# Reading a nanobody interface with toxin RelG, one mutation at a time

Our target is the toxin RelG from Bacillota, or possibly one domain of it: MRYNVVFSKTALKQLKKMDNYTKLMLVNWIEKNLGNCEDPRIYGKALKGNLKNQWRYRVGDYRILCNIEDDKLIILVINVGHRREIYK

Our starting binder is a nanobody of 121 residues: QVQLQESGGGLVQAGGSLRLSCAASGRTDRISTMGWFRQAPGKEREFVAAIRLGSGSTNYADSVKGRFTISRDNAKNTVYLQMNSLKPEDTAVYYCAASSSLFLEIVVDYWGQGTQVTVSS

The predicted pose of the binder on its target:
């Protein structure tokens, strides 16, 4: 069983604002580690304690916030941004 | 090193259907995703649909879900966009796009020349 990554409108706008190098670095990380993955929770951590559906990944100083929809095998990227900006 | 050639555009009345084709040639071995963007007069080019050539999984813009269907030829060199229930708002130049990335909506490596679709009321 393999998951597919889908981007929210918010995440797409956030990526569009980034310089090309940062955007490609994050997209390549997502593709390598989450694209067609069998276990989206191997990397990263739950955003809050016991909540298995809200997941956060770390790529250098950047964070990728996702909702994992196991029923649909979808990793929905909700936000992407610098660690100082994304949690607020 | 990849050429994309669209065909199938034209004039159609609202409620009608059209099928676009895009043939890829050249060094296609590294293309992971193909699909379609469109650009209406005075507007920015927008994503329409993508298909991942390996898995066959698809992605659609909200404005076309349920009306448009993207498909691929098993030979991996041609994709199709079946456009049903066309509206005047669908009038645009439709561009085939291809990428080595799984995420065509973010990264496009190659563009076609475009084919005009006009939907009259």

The site spans a helical face of RelG, including K9, L12, L15, K16, K23, L24, V27, I30 and E31, along with neighboring strands and a loop. At the outset, the nanobody engages it mostly through CDR3, while framework residue E44 forms a salt bridge with the target's K16. We number sequentially along each chain, without an antibody numbering scheme.

Every structure and binding change here is a computer prediction, not an experimental observation. We compare each design with its parent, the best design up to that point.

## 1. Position 105, leucine

We begin in CDR3 with E to L at position 105. The glutamate only grazes the target's F7 and L12.

The design ranks far worse, and we keep the parent. The model cannot place this nanobody with confidence. Hydrophobic neighbors might seem to invite leucine, but the glutamate may matter for its charge or for the shape of the loop.

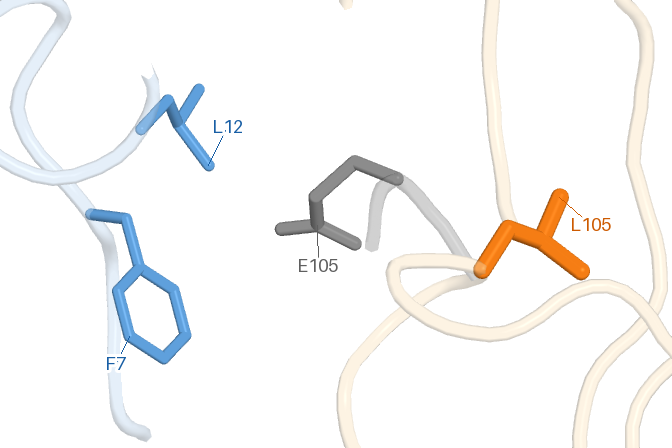
E to L at position 105, overlaid on the parent's pose near target F7 and L12, with the old side chain gray, the new one orange and target residues blue. Only one of the repeated predictions is pictured each time, with dashes for its possible hydrogen bonds; a bond that most other predictions lack is treated as absent in the text.

## 2. Position 107, phenylalanine

Next comes V to F at position 107, a CDR3 residue resting against the target's L24.

Predicted binding is essentially unchanged, so valine stays. The ring reaches the target's K23 and V27 as well as L24. There seems to be room here, but filling it brings no clear reward.

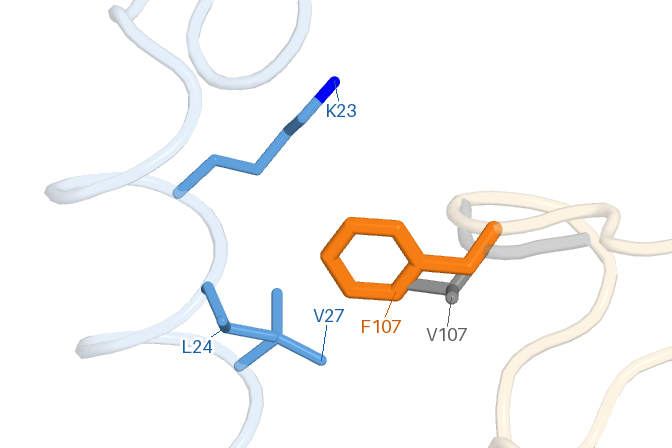
V to F at position 107, with target K23, L24 and V27.

## 3. Position 105, aspartate

Now consider E to D at position 105. This keeps the charge but shortens the side chain that brushes the target's F7 and L12.

It ranks worse than the parent, which we retain. No reliable pose emerges. Negative charge alone appears insufficient, so glutamate's extra reach may count too.

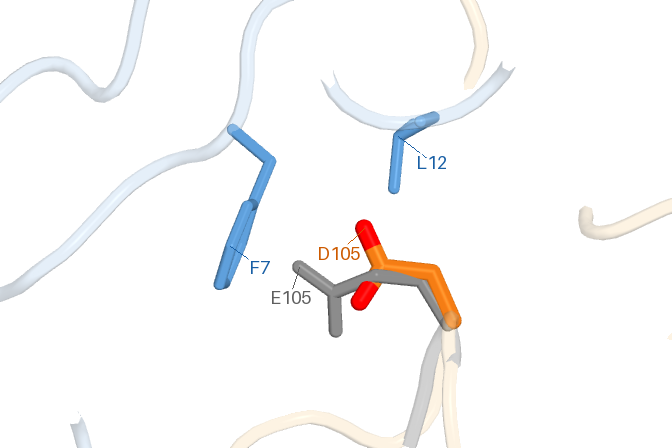
E to D at position 105, with target F7 and L12.

## 4. Position 106, valine

The binder's I106, also in CDR3, lies against the target's F7, L12, K23 and V27. We try I to V at position 106.

The ranking hardly moves, and the parent stands. Valine trades the target's L12 for L15 and keeps the other partners. Elsewhere, binder E105 settles against target F7, while binder S101 loses its hydrogen bond to target E31. The patch seems to tolerate a smaller aliphatic group.

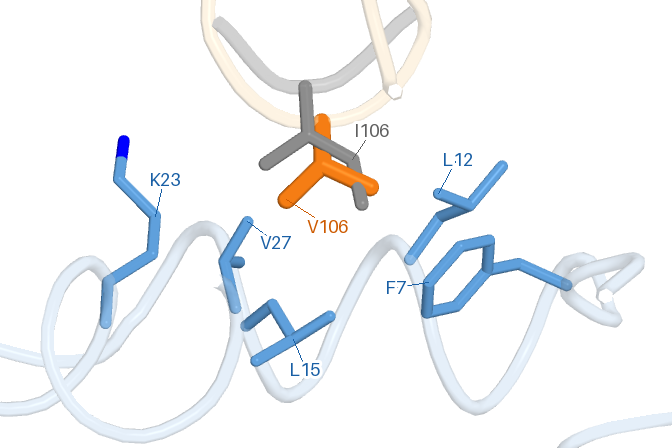
I to V at position 106, with target F7, L12, L15, K23 and V27.

## 5. Position 103, leucine

Our next mutation is F to L at position 103. This CDR3 phenylalanine nestles among the target's V5, F7, I30 and E31, between strand and helix.

Predicted binding is reduced, and we keep phenylalanine. The modelled pose becomes uncertain. Leucine is still hydrophobic, but probably cannot fill the space as a broad, flat ring does.

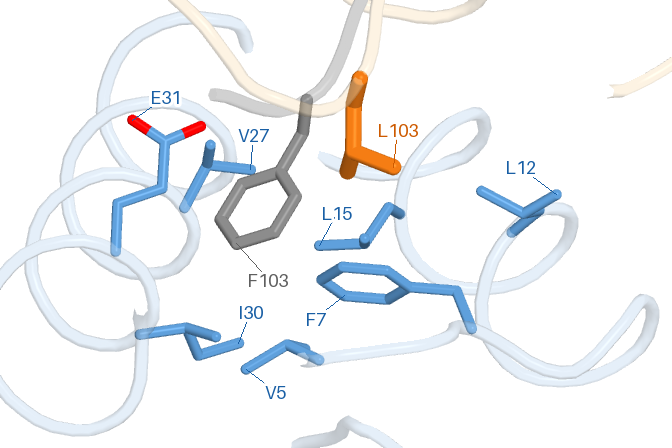
F to L at position 103, with target residues including V5, F7, I30 and E31.

## 6. Position 106, leucine

With I to L at position 106, we change the branching but not the size of the residue touching the target's F7, L12, K23 and V27.

This design ranks better and becomes the parent. Leucine contacts the target's F7, L12, L15, K16 and V27, with a backbone hydrogen bond to K23. Binder D62, in the framework, gains a salt bridge to target K9, and binder E105 now leans on target L12. Branching farther from the backbone probably lets the side chain fit more snugly against the helices.

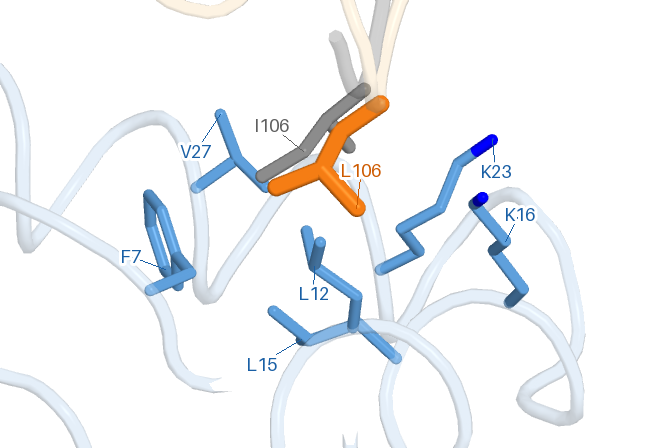
I to L at position 106, with target F7, L12, L15, K16, K23 and V27.

## 7. Position 105, tryptophan

In this parent, binder E105 sits against the target's L12. What happens with E to W at position 105?

Predicted binding falls sharply, so we discard the mutation. The model finds no convincing arrangement. As with leucine, we have exchanged the charge for a hydrophobic group, and tryptophan's bulk may add crowding.

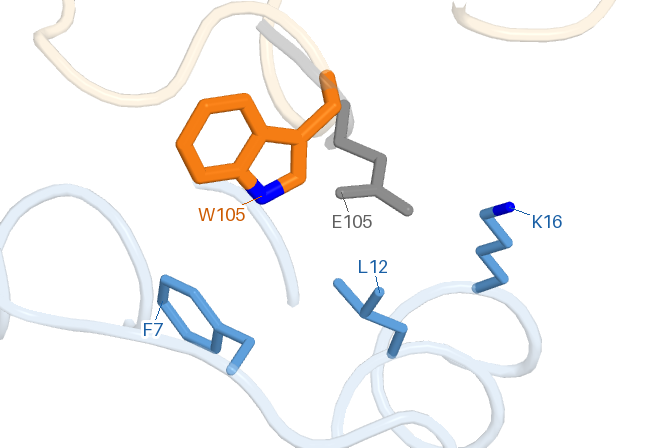
E to W at position 105, with target F7, L12 and K16.

## 8. Position 107, proline

We turn to V to P at position 107, where valine still touches the target's L24.

The design ranks far below its parent and is dropped. Its placement on RelG is unresolved. Proline restricts the backbone and lacks an amide hydrogen, so it may distort CDR3 in a way that phenylalanine does not.

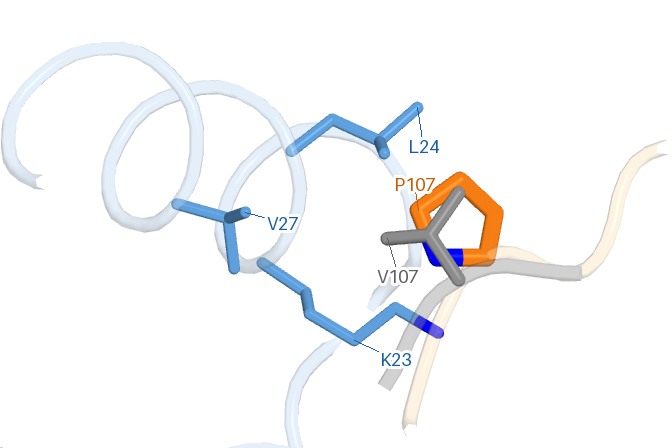
V to P at position 107, overlaid on the parent's pose near target K23, L24 and V27.

## 9. Position 103, valine

Here we make F to V at position 103, replacing the ring that meets the target's V5, F7, I30 and E31.

This ranks worse, leaving the parent in place. Of those partners, valine retains only F7. Binder L106 loses target V27, and binder E105 shifts from target L12 to K16. A new hydrogen bond from binder R52 to the backbone of target V5 apparently cannot make up for the lost packing.

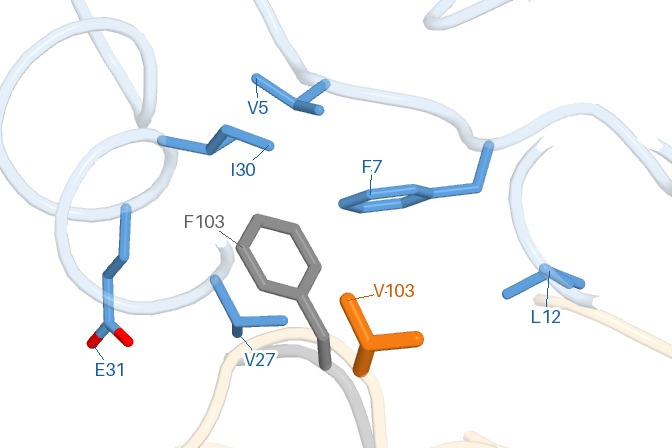
F to V at position 103, with target residues including V5, F7, I30 and E31.

## 10. Position 105, aspartate with L106

We revisit E to D at position 105, now in a parent whose glutamate contacts the target's L12.

Predicted binding is reduced, and glutamate stays. Aspartate forms a salt bridge with the target's K16, but the L12 contact disappears and binder F103 loses target I30. The shorter side chain may gain its charge pair at the expense of the loop's fit.

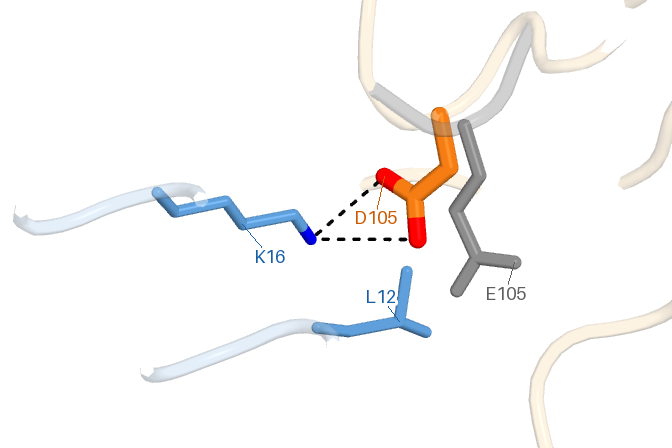
E to D at position 105, with target L12 and K16.

## 11. Position 106, tyrosine

Next is L to Y at position 106. Leucine lies among the target's F7, L12, L15, K16 and V27, and makes a backbone hydrogen bond to K23.

The result ranks far worse, so leucine remains. No dependable pose is found. A rigid ring with a polar tip is probably too large for a space that accepts valine, isoleucine and leucine.

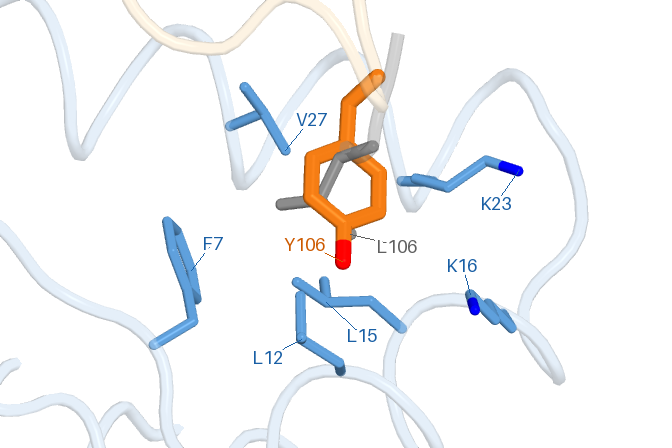
L to Y at position 106, with target F7, L12, L15, K16, K23 and V27.

## 12. Position 101, leucine

The binder's S101, in CDR3, hydrogen bonds to the target's E31. We test S to L at position 101.

Predicted binding stays about level, and we continue with serine. Leucine rests against the same glutamate without the hydrogen bond. Either that bond contributes little, or the new packing offsets its loss.

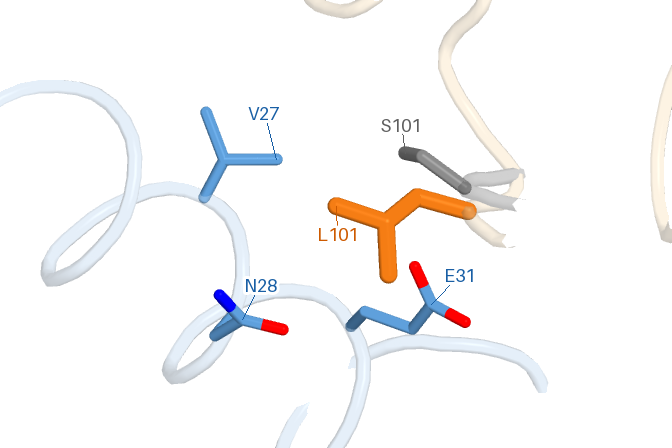
S to L at position 101, with target V27, N28 and E31.

## 13. Position 57, phenylalanine

We move to CDR2 for S to F at position 57. The serine has no consistent contact with RelG.

Predicted binding is improved, and this is our new parent. Phenylalanine lies against the target's N4 and V6. Binder R52, also in CDR2, gains a hydrogen bond to the backbone of target V5, although binder V107 loses target L24. The ring likely helps by covering strand surface that serine cannot reach.

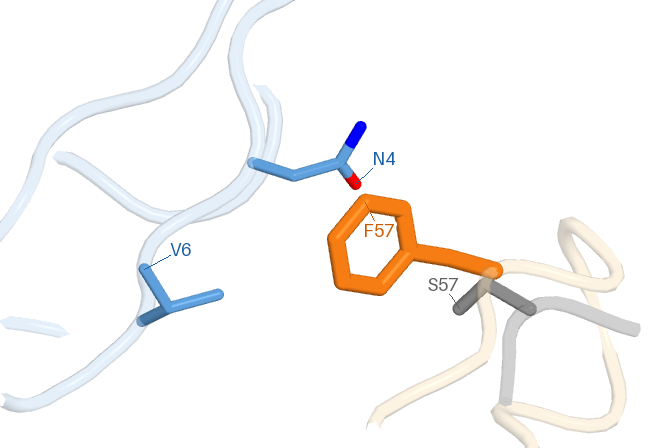
S to F at position 57, with target N4 and V6.

## 14. Position 106, tyrosine with F57

In this background we repeat L to Y at position 106. Leucine here touches the target's F7, L12, L15 and K16, with its backbone hydrogen bond to K23.

Again the design ranks far worse, and we set it aside. The model cannot settle on a pose. The added CDR2 contacts do not seem to compensate for an oversized residue here.

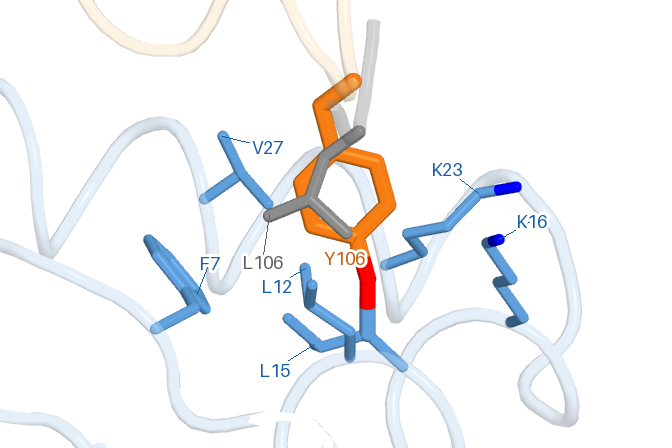
L to Y at position 106, with target F7, L12, L15, K16, K23 and V27.

## 15. Position 33, serine

In CDR1, we make T to S at position 33, removing a methyl group from a residue with no sustained target contact.

The design ranks better, so we carry it forward. Serine makes no lasting contact either, and the contacts do not explain the gain.

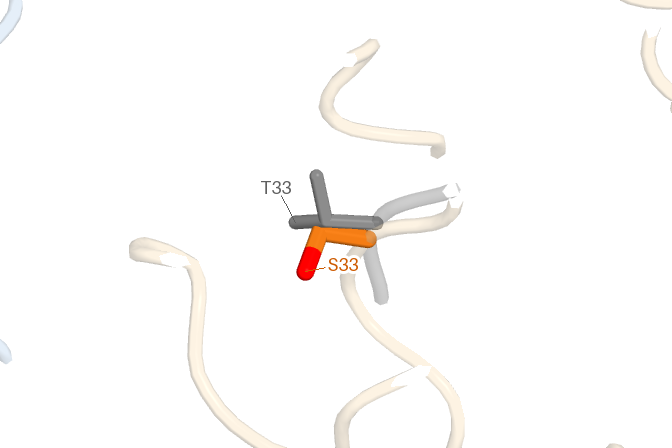
T to S at position 33, with no target residue close enough to draw.

## 16. Position 102, methionine

Back in CDR3, we try L to M at position 102. Leucine presses against the target's E31 and makes a backbone hydrogen bond to it.

Predicted binding improves, giving us a new parent. Methionine keeps both interactions and extends to G35 in the target's loop, while binder L106 regains target V27. A longer, flexible chain probably suits the open surface beside glycine.

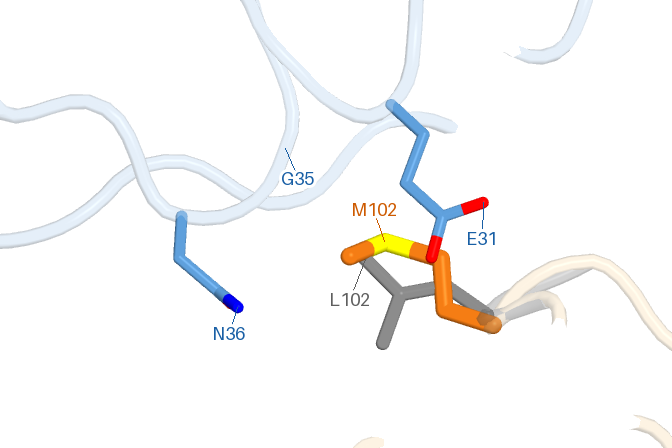
L to M at position 102, with target E31, G35 and N36.

## 17. Position 103, isoleucine

Now take F to I at position 103. In this parent, the ring contacts the target's V5, F7, V27, I30 and E31.

It ranks far worse, and phenylalanine stays. Isoleucine holds on to F7 and E31 but loses the hydrophobic V5, V27 and I30. Like leucine and valine, it seems unable to span the gap between strand and helix.

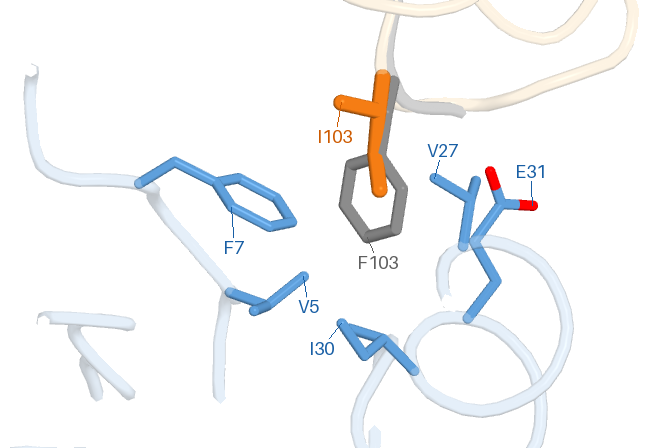
F to I at position 103, with target V5, F7, V27, I30 and E31.

## What RelG asks of a binder

The best design is design 16. It carries T to S at position 33, S to F at position 57, L to M at position 102 and I to L at position 106. It ranks far better than the start, and its interface is predicted with confidence.

Its sequence is: QVQLQESGGGLVQAGGSLRLSCAASGRTDRISSMGWFRQAPGKEREFVAAIRLGSGFTNYADSVKGRFTISRDNAKNTVYLQMNSLKPEDTAVYYCAASSSMFLELVVDYWGQGTQVTVSS

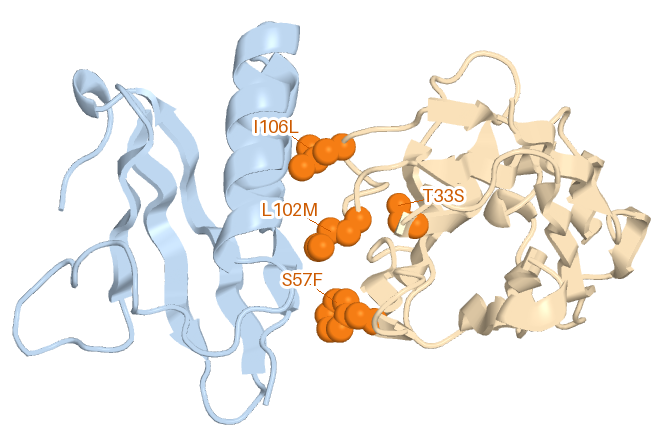
The final complex, with the target pale blue, the binder pale orange and side chains that differ from the start shown as orange spheres.

The predictions favor a hydrophobic core in CDR3. Binder position 103 prefers an aromatic phenylalanine against the target's V5, F7, V27, I30 and E31. Position 106 prefers a medium-sized aliphatic side chain, with leucine the best tried, against the target's F7, L12, L15, K16 and V27.

Around that core, they favor a flexible methionine at 102, reaching target E31 and G35, and a phenylalanine at 57, covering target N4, V6 and I74. Polar links accompany this packing, from binder R52 to the backbone of target V5 and from binder D62 to target K9, though neither binder residue is mutated here. Serine is preferred to threonine at 33 for reasons that remain unclear, while 101 accepts serine or leucine and 107 accepts valine or phenylalanine.

The predictions argue against smaller aliphatic residues at 103, tyrosine at 106 and proline at 107. They also favor keeping glutamate at 105, where every replacement tried ranks worse despite how lightly it touches the target.